Substitutions in a minibinder against the ferric uptake regulation protein

The target was the ferric uptake regulation protein from Bacillota.

Target sequence: MPERKGKKNEDDKIRKMKFFEDKLRNREVKLTPQRKATLDVLLENPSRHMSTEEIYALVKKKFPEIGLATIYRTLQLFDECDIIKKLNFGDGCYRYELSEDEKHQHHHLVCLKCGQVYEFDDDLLEELEHQIETKNEFKIIDHMVKFLGYCKKCQGS

Starting binder sequence: SEFMRNLMAEMARRTREFAEALPKADALDTDDSGEENESLNRRDFATFMDDLMVRAEYRIRQYLAQ

Predicted complex (target, then binder):
């Protein structure tokens, strides 16, 4: 049966909302009603990698007078504040995910047959980055890794 | 080519529609309106351009793969 962690899930959402509100406060950015509605949509859909238009459609349900330009403005602001990460899966649009507390960066596996996207964390990439930094005398401050292949279901054919 | 002309016309139309929507977006975002409207306009334009360009790139790739 589903894990009914309603109390825990509500507590997690409250903690995450506070975390992102603090990020905005640290940048002296006001959490306007339109910005809050956008953040709410992102928090309510954490496993979705939504495009700008998908975010706009959901935010418009909460705030019907919001315009598309305001969504673009808000997403750029959230990206600058490190609230979201912009992703390109090669399907013709940018997509967004929340930039949560990051001791581990989320990386992506993309199945070339079915298009399914999986997330993984791997400390091995930290070792690789260290070697790259040492060999090239370069400071790595961020990276994105996308592996292309075939999921278990698609390997059978 | 007809594909390229149609793509360019679509991009131009989308850009004009976006630009015409900016004053109404400013009116709806009251906490933003006085602070740095010029800076905020640059933010929404940059994000719009990113979306426009990635869509165009994808359509060109699909066309060339035919």
């Amino acid at each position: 049966m589903p894990e009914r962690k309603g109390k825990k899930n509500e507590d997690d959402k409250i903690r995450k909302m506070k975390f992102f509100e603090d990020k905005l406060r640290n940048r002296e950015v006001k959490l306007t009603p339109q910005r809050k509605a956008t953040l709410d949509v992102l928090l309510e859909n954490p496993s979705r990698h939504m495009s700008t238009e998908e975010i706009y459609a959901l935010v418009k349900k909460k705030f019907p007078e919001i315009g598309l330009a305001t969504i673009y403005r808000t997403l750029q602001l959230f990206d600058e504040c490190d609230i979201i990460k912009k992703l390109n899966f090669g399907d013709g649009c940018y997509r967004y995910e929340l930039s949560e507390d990051e001791k581990h960066q989320h990386h992506h596996l993309v199945c070339l047959k079915c298009g399914q996207v999986y997330e993984f964390d791997d400390d091995l990439l930290e070792e690789l980055e260290h070697q790259i930094e040492t060999k090239n005398e370069f400071k790595i401050i961020d990276h994105m890794v996308k592996f292309l292949g075939y999921c278990k279901k698609c390997q059978g054919s | 080519s007809e594909f390229m002309r149609n793509l360019m016309a679509e991009m131009a139309r989308r850009t004009r529609e976006f630009a015409e929507a900016l004053p109404k977006a400013d009116a709806l975002d009251t906490d933003d309106s006085g602070e740095e409207n010029e800076s905020l306009n640059r933010r929404d334009f940059a994000t719009f351009m990113d979306d426009l360009m990635v869509r165009a790139e994808y359509r060109i790739r699909q066309y060339l793969a035919q």

Every structure, gain, loss and neutral result described here was a computational estimate, not a measurement.

Round 1. The starting binder, as the first incumbent, received D to E at position 31 and D to T at position 51, and predicted binding was reduced. Binder D31, in the loop, had only grazed target T32, whereas D51, on helix 2, had hydrogen bonded to target T52 and Y72 and rested against the tyrosine. Threonine lacks the carboxylate that made those bonds, so position 51 was the likelier cause, although the variant could not be placed reliably on the target.

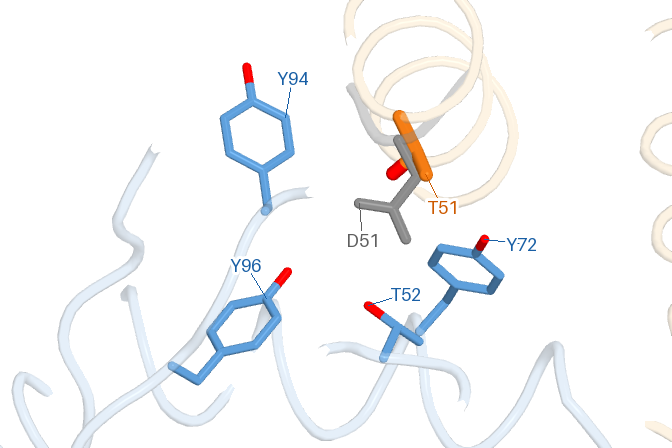
D to T at binder position 51, with the old side chain gray, the new one orange and target T52, Y72, Y94 and Y96 blue. The close-ups each come from a single predicted structure, whose polar contacts are dashed; the description keeps to bonds found in a majority of the models.

Round 2. Pairing D to A at position 29 with D to S at position 51 was predicted to diminish binding. The binder's loop residue D29 had lightly touched target Q34, T70 and R73. No dependable model of the new complex emerged, but serine, shorter than aspartate and uncharged, may have been unable to bridge target T52 and Y72.

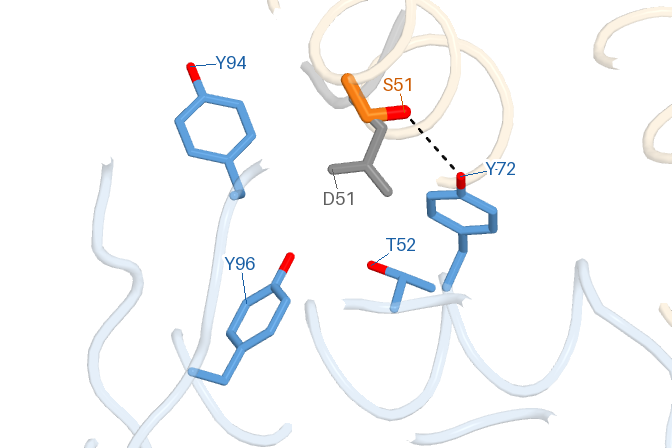
D to S at binder position 51, beside target T52, Y72, Y94 and Y96.

Round 3. A single substitution on helix 1, D to A at position 26, left predicted binding essentially unchanged. A salt bridge to target R73 gave way to a glancing contact. Elsewhere, binder D29 settled against that arginine, perhaps compensating, while binder R43 and D44 lost their packing against target Q76 and Y72, respectively. The incumbent stayed.

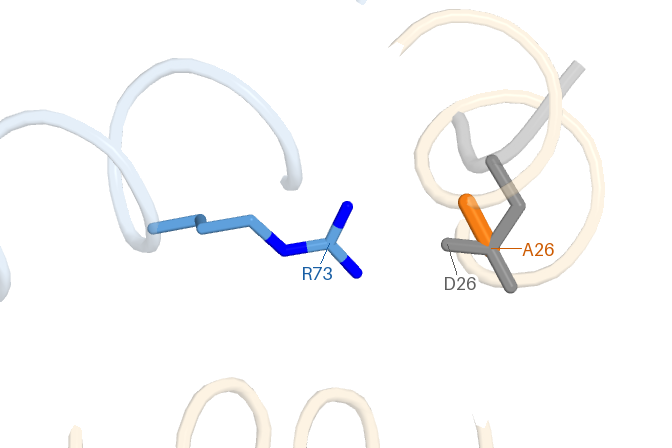
D to A at binder position 26, with target R73.

Round 4. With D to T at position 51 and Y to H at position 58, predicted binding was reduced. Binder Y58, late in helix 2, had lain against target D91 and G92, where the glycine leaves backbone accessible to a flat ring. The smaller histidine may have covered this loop less well, but the variant also gave up the D51 carboxylate, and its pose was too uncertain to help apportion the loss.

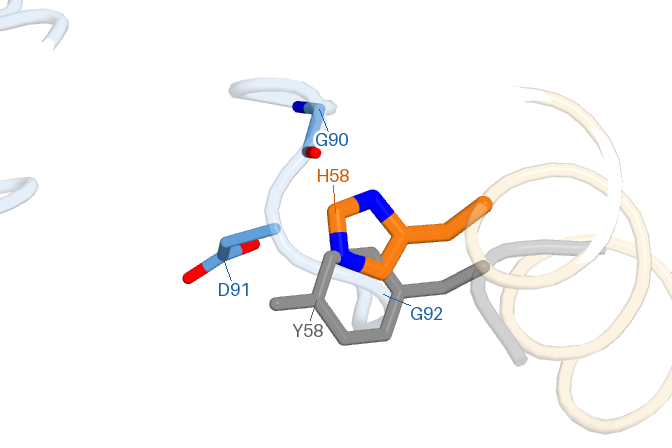
Y to H at binder position 58, next to target G90, D91 and G92.

Round 5. Changing R to N at position 43 made no appreciable difference to predicted binding. From helix 2, binder R43 had contacted target Q76, L77 and E80, forming a salt bridge with the glutamate. Asparagine has neither the reach nor the charge for that, which suggested that the bridge contributed little, though the new contacts could not be established.

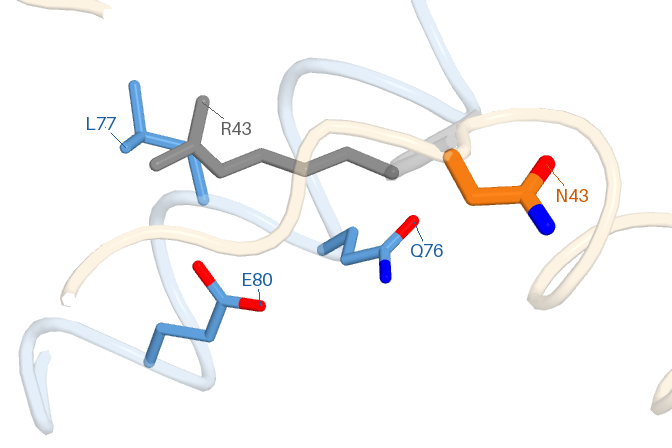
R to N at binder position 43, near target Q76, L77 and E80.

Round 6. Predicted binding held steady with R to K at position 43. Lysine preserved a positive charge that could in principle pair with target E80, but this variant gave no trustworthy pose in which to check. It was not carried forward.

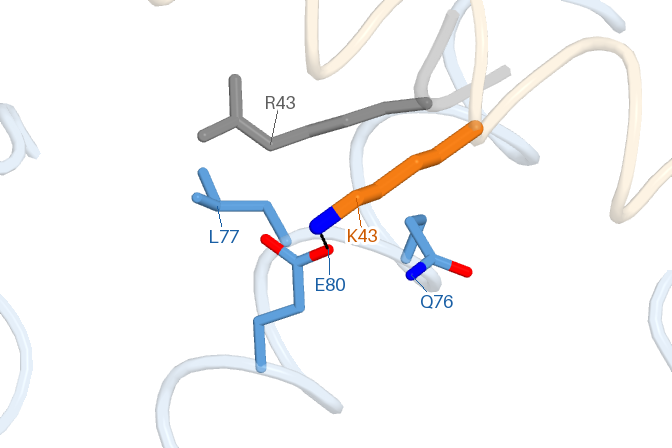
R to K at binder position 43, shown with target Q76, L77 and E80.

Round 7. Together, D to A at position 26 and E to A at position 38 left predicted binding about where it was. Binder A26 again only brushed target R73, and position 38, on helix 2, had no consistent partner before or after. Packing of binder L40 on target R73 and of binder D44 on target Y72 also lapsed, at no evident net cost.

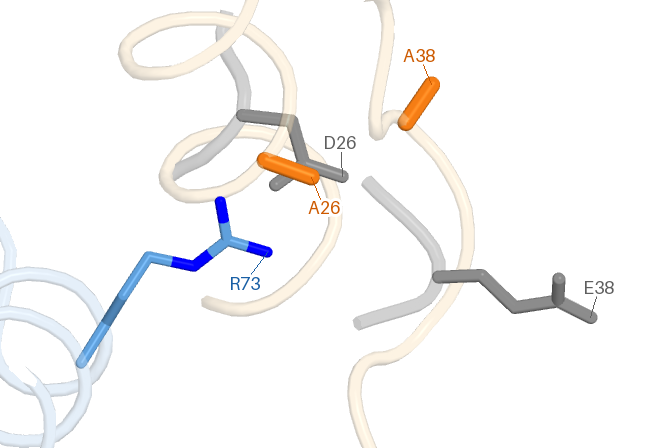
D to A at binder position 26 and E to A at position 38, with target R73.

Round 8. The substitution L to F at position 40 was neutral for predicted binding. Binder L40, on helix 2, had leaned on target R73. An aromatic ring can also lie along an arginine, so one nonpolar contact may have replaced another, but the variant's placement was unresolved.

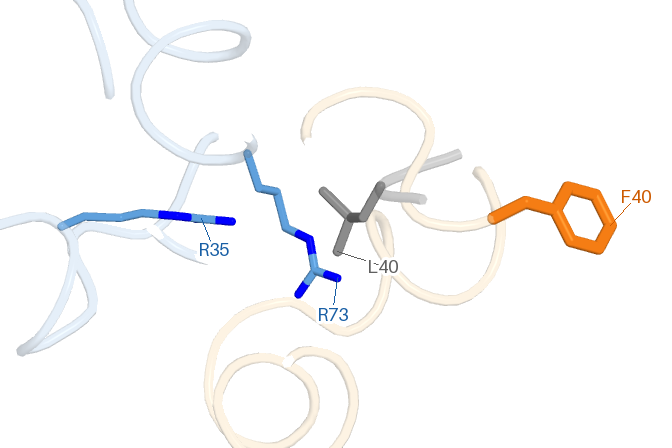
L to F at binder position 40, overlaid on the earlier design's pose, with target R35 and R73.

Round 9. Two loop substitutions, D to W at position 29 and T to H at position 30, were predicted to diminish binding. Binder D29 had sat at the edge of target Q34, T70 and R73, while binder T30 had made no lasting contact. Added bulk, or the loss of an acid near the arginine, might have been responsible. With no reliable structure, the cause remained open.

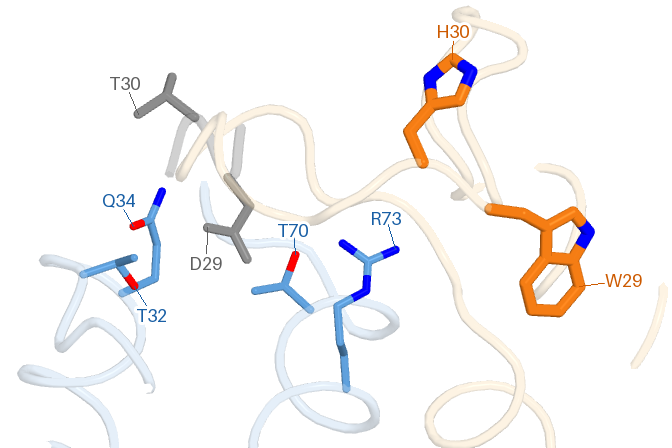
D to W at binder position 29 and T to H at position 30, overlaid on the earlier design's pose, with target T32, Q34, T70 and R73.

Round 10. Combining E to I at position 17 with R to K at position 43 gave roughly unchanged predicted binding. On helix 1, binder E17 had made no regular contact, and the isoleucine just reached target L68, against which binder A21 now packed. Binder K43 retained the contact with target Q76 and the salt bridge to E80 but no longer met L77. These small exchanges did not displace the incumbent.

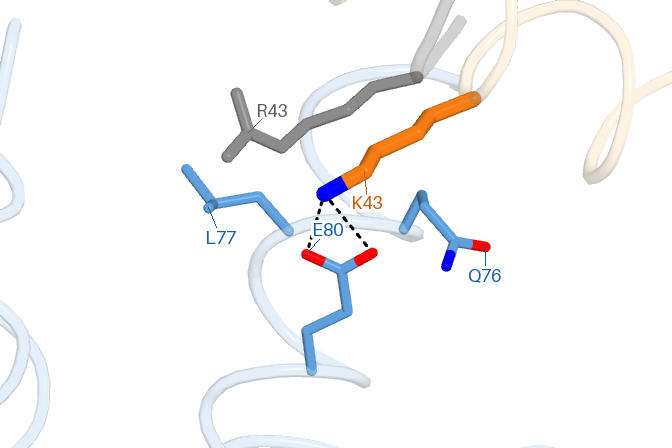
R to K at binder position 43, alongside target Q76, L77 and E80.

Round 11. After R to L at position 43, predicted binding was much the same. Leucine kept the packing against target Q76 and lost target L77 and E80, salt bridge included. With asparagine, lysine and leucine all tolerated, that ion pair appeared dispensable, as surface pairs often are when water competes for both charges.

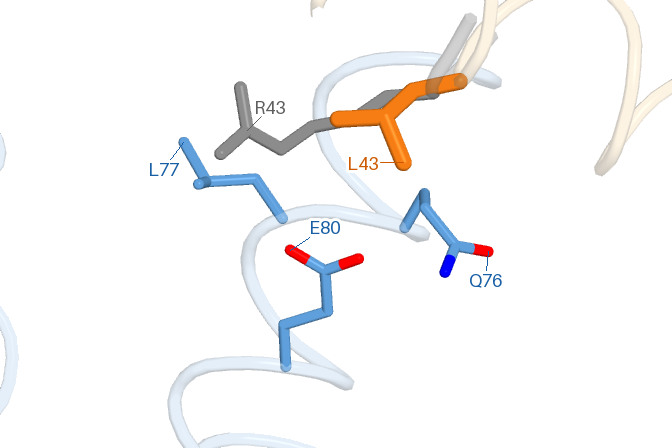
R to L at binder position 43, near target Q76, L77 and E80.

Round 12. Introducing D to E at position 26 and Y to R at position 58 reduced predicted binding. Glutamate kept the charge that had paired with target R73, whereas arginine removed the ring that had covered target D91 and G92. The complex could not be modelled with confidence, but since this incumbent had tolerated alanine at position 26, suspicion fell mainly on the lost tyrosine.

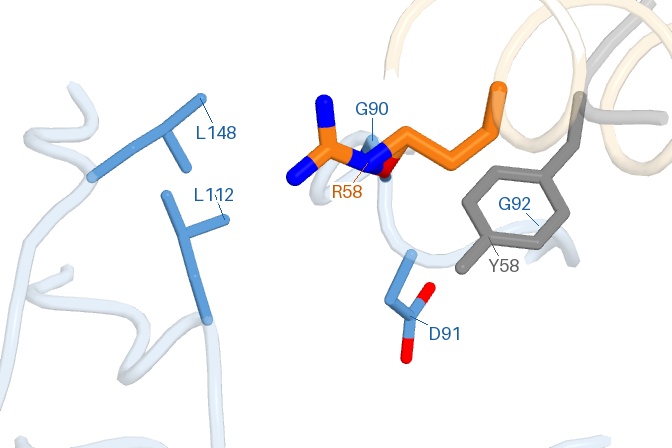
Y to R at binder position 58, with target residues including G90, D91 and G92.

Round 13. With D to L at position 32 and T to L at position 47, predicted binding was greatly improved. In the loop, binder D32 had lacked a steady partner, and its replacement only skimmed target R73. On helix 2, binder T47 had packed against target Y72 and hydrogen bonded to its backbone and to target Q76. Leucine surrendered both bonds and packed against both residues.

Elsewhere, binder F18 gained contact with target L68, and binder N37 and D50 formed hydrogen bonds to target R73 and Y94, respectively. The salt bridges from binder D26 to target R73 and from binder D50 to target K86 disappeared, as did the packing of binder D44 on target Y72. Better nonpolar burial of that tyrosine by L47 was a plausible explanation for the gain, but neither substitution was tested alone. Both were carried forward in the new incumbent.

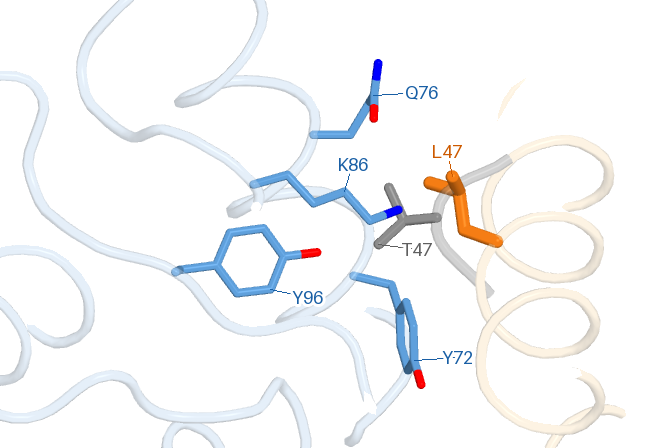
T to L at binder position 47, among target Y72, Q76, K86 and Y96.

Round 14. On this background, D to E at position 29 and N to D at position 37 were predicted to diminish binding sharply. Binder D29 had no persistent contact in the incumbent, and N37, on helix 2, had hydrogen bonded to target R73. An aspartate might have been expected to suit an arginine, so the old contacts did not explain the loss, and the variant offered no credible pose.

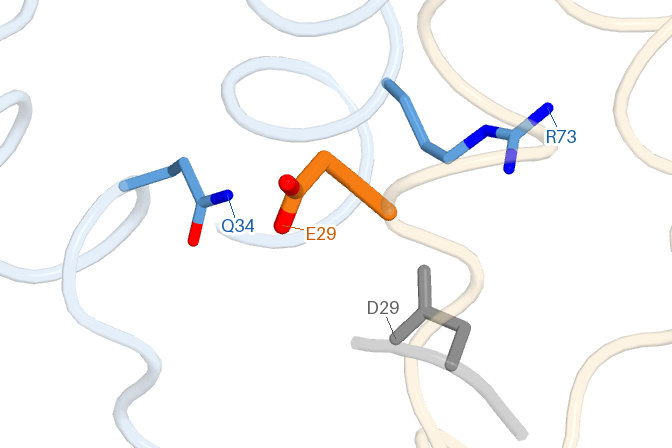
D to E at binder position 29, overlaid on the earlier design's pose, with target Q34 and R73.

Round 15. The pair F to W at position 18 and D to Y at position 51 brought a large reduction in predicted binding. Binder F18, on helix 1, had packed against target L68, A69 and Y72, while binder D51 had bonded to target T52 and Y72. Enlarging both neighbours of that tyrosine probably crowded it, though no firm model showed this. Every variant lacking D51 had fared worse, always in the company of a second substitution.

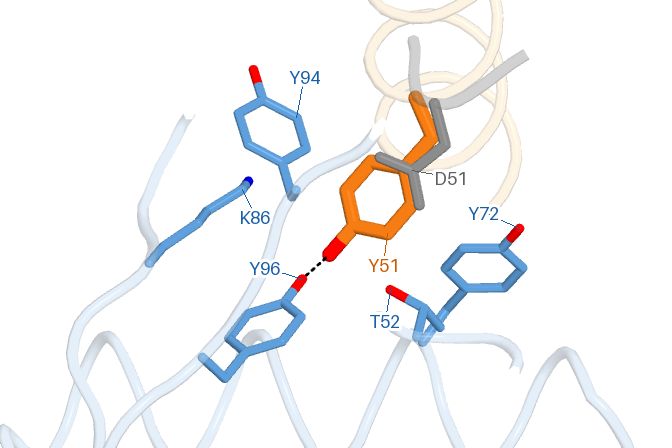
D to Y at binder position 51, with target T52, Y72, K86, Y94 and Y96.

Round 16. Applied to the current incumbent, D to A at position 26 reduced predicted binding. Binder D26 had shown no stable contact here, and alanine made a marginal one with target R73. Binder L22 gained packing against target A69, and binder A25 against target A69 and T70, so the contacts did not account for the decline. A substitution that had been neutral in round 3 evidently depended on its background, possibly because the loss of binder D32 had already left less negative charge near target R73.

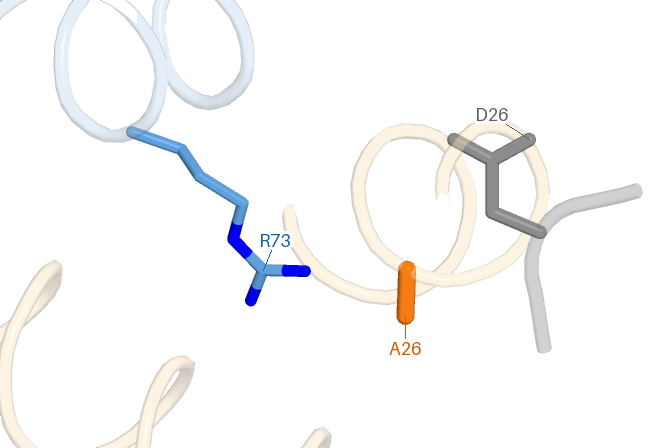
D to A at binder position 26, with the old binder overlaid on the new pose beside target R73.

Round 17. The substitution D to V at position 44 was predicted to boost binding. Binder D44, on helix 2, had packed against target R73 and formed a salt bridge with it, whereas valine packed against target Y72, R73 and Q76. Sitting one helical turn from binder L47, it probably extended a nonpolar patch and spared the cost of stripping water from a carboxylate.

Along helix 1, binder L22 and A25 gained contact with target R73 and A69, respectively, and the backbone of binder L28 hydrogen bonded to target Q34. Binder F18 lost target L68, binder D50 lost its hydrogen bond to target Y94, and a backbone hydrogen bond between binder R55 and target G92 lapsed. The variant became the incumbent.

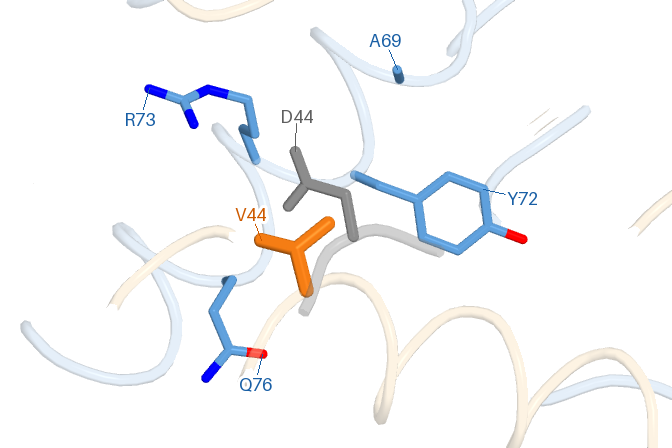
D to V at binder position 44, with target A69, Y72, R73 and Q76.

The round 17 design was the best overall, with predicted binding greatly improved over the start. It carried D to L at position 32, D to V at position 44 and T to L at position 47, and its interface was modelled with confidence.

Final binder sequence: SEFMRNLMAEMARRTREFAEALPKADALDTDLSGEENESLNRRVFALFMDDLMVRAEYRIRQYLAQ

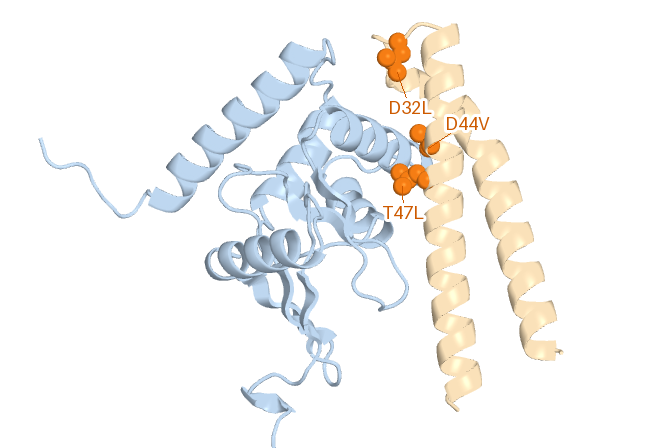
The whole final complex, with the target pale blue, the binder pale orange and the side chains that differ from the start as orange spheres.

For this target, the predictions favored nonpolar coverage of the helix bearing Y72, R73 and Q76. Aliphatic side chains at binder positions 44 and 47 served well, even at the expense of a salt bridge and hydrogen bonds. The evidence was cleanest for V44, since L47 arrived together with L32. Binder F18 and F48 added aromatic packing against target Y72, and binder L22 and L40 lay against target R73.

Around that patch, the predictions favored keeping an aspartate at binder position 51 for target T52 and Y72, and a tyrosine at position 58 over the target loop from G90 to G92, although both preferences rested on paired substitutions. Target R73 still had polar partners in the final model, with salt bridges from binder D26 and D29 and hydrogen bonds from binder N37 and N41. Binder position 43 accepted charged, polar and aliphatic residues alike. The changes to avoid, on this evidence, were replacing binder D51 or Y58, enlarging positions 18 and 51 together, putting bulky rings at 29 and 30, combining E29 with D37, and removing the acid at 26 once L32 and L47 were in place.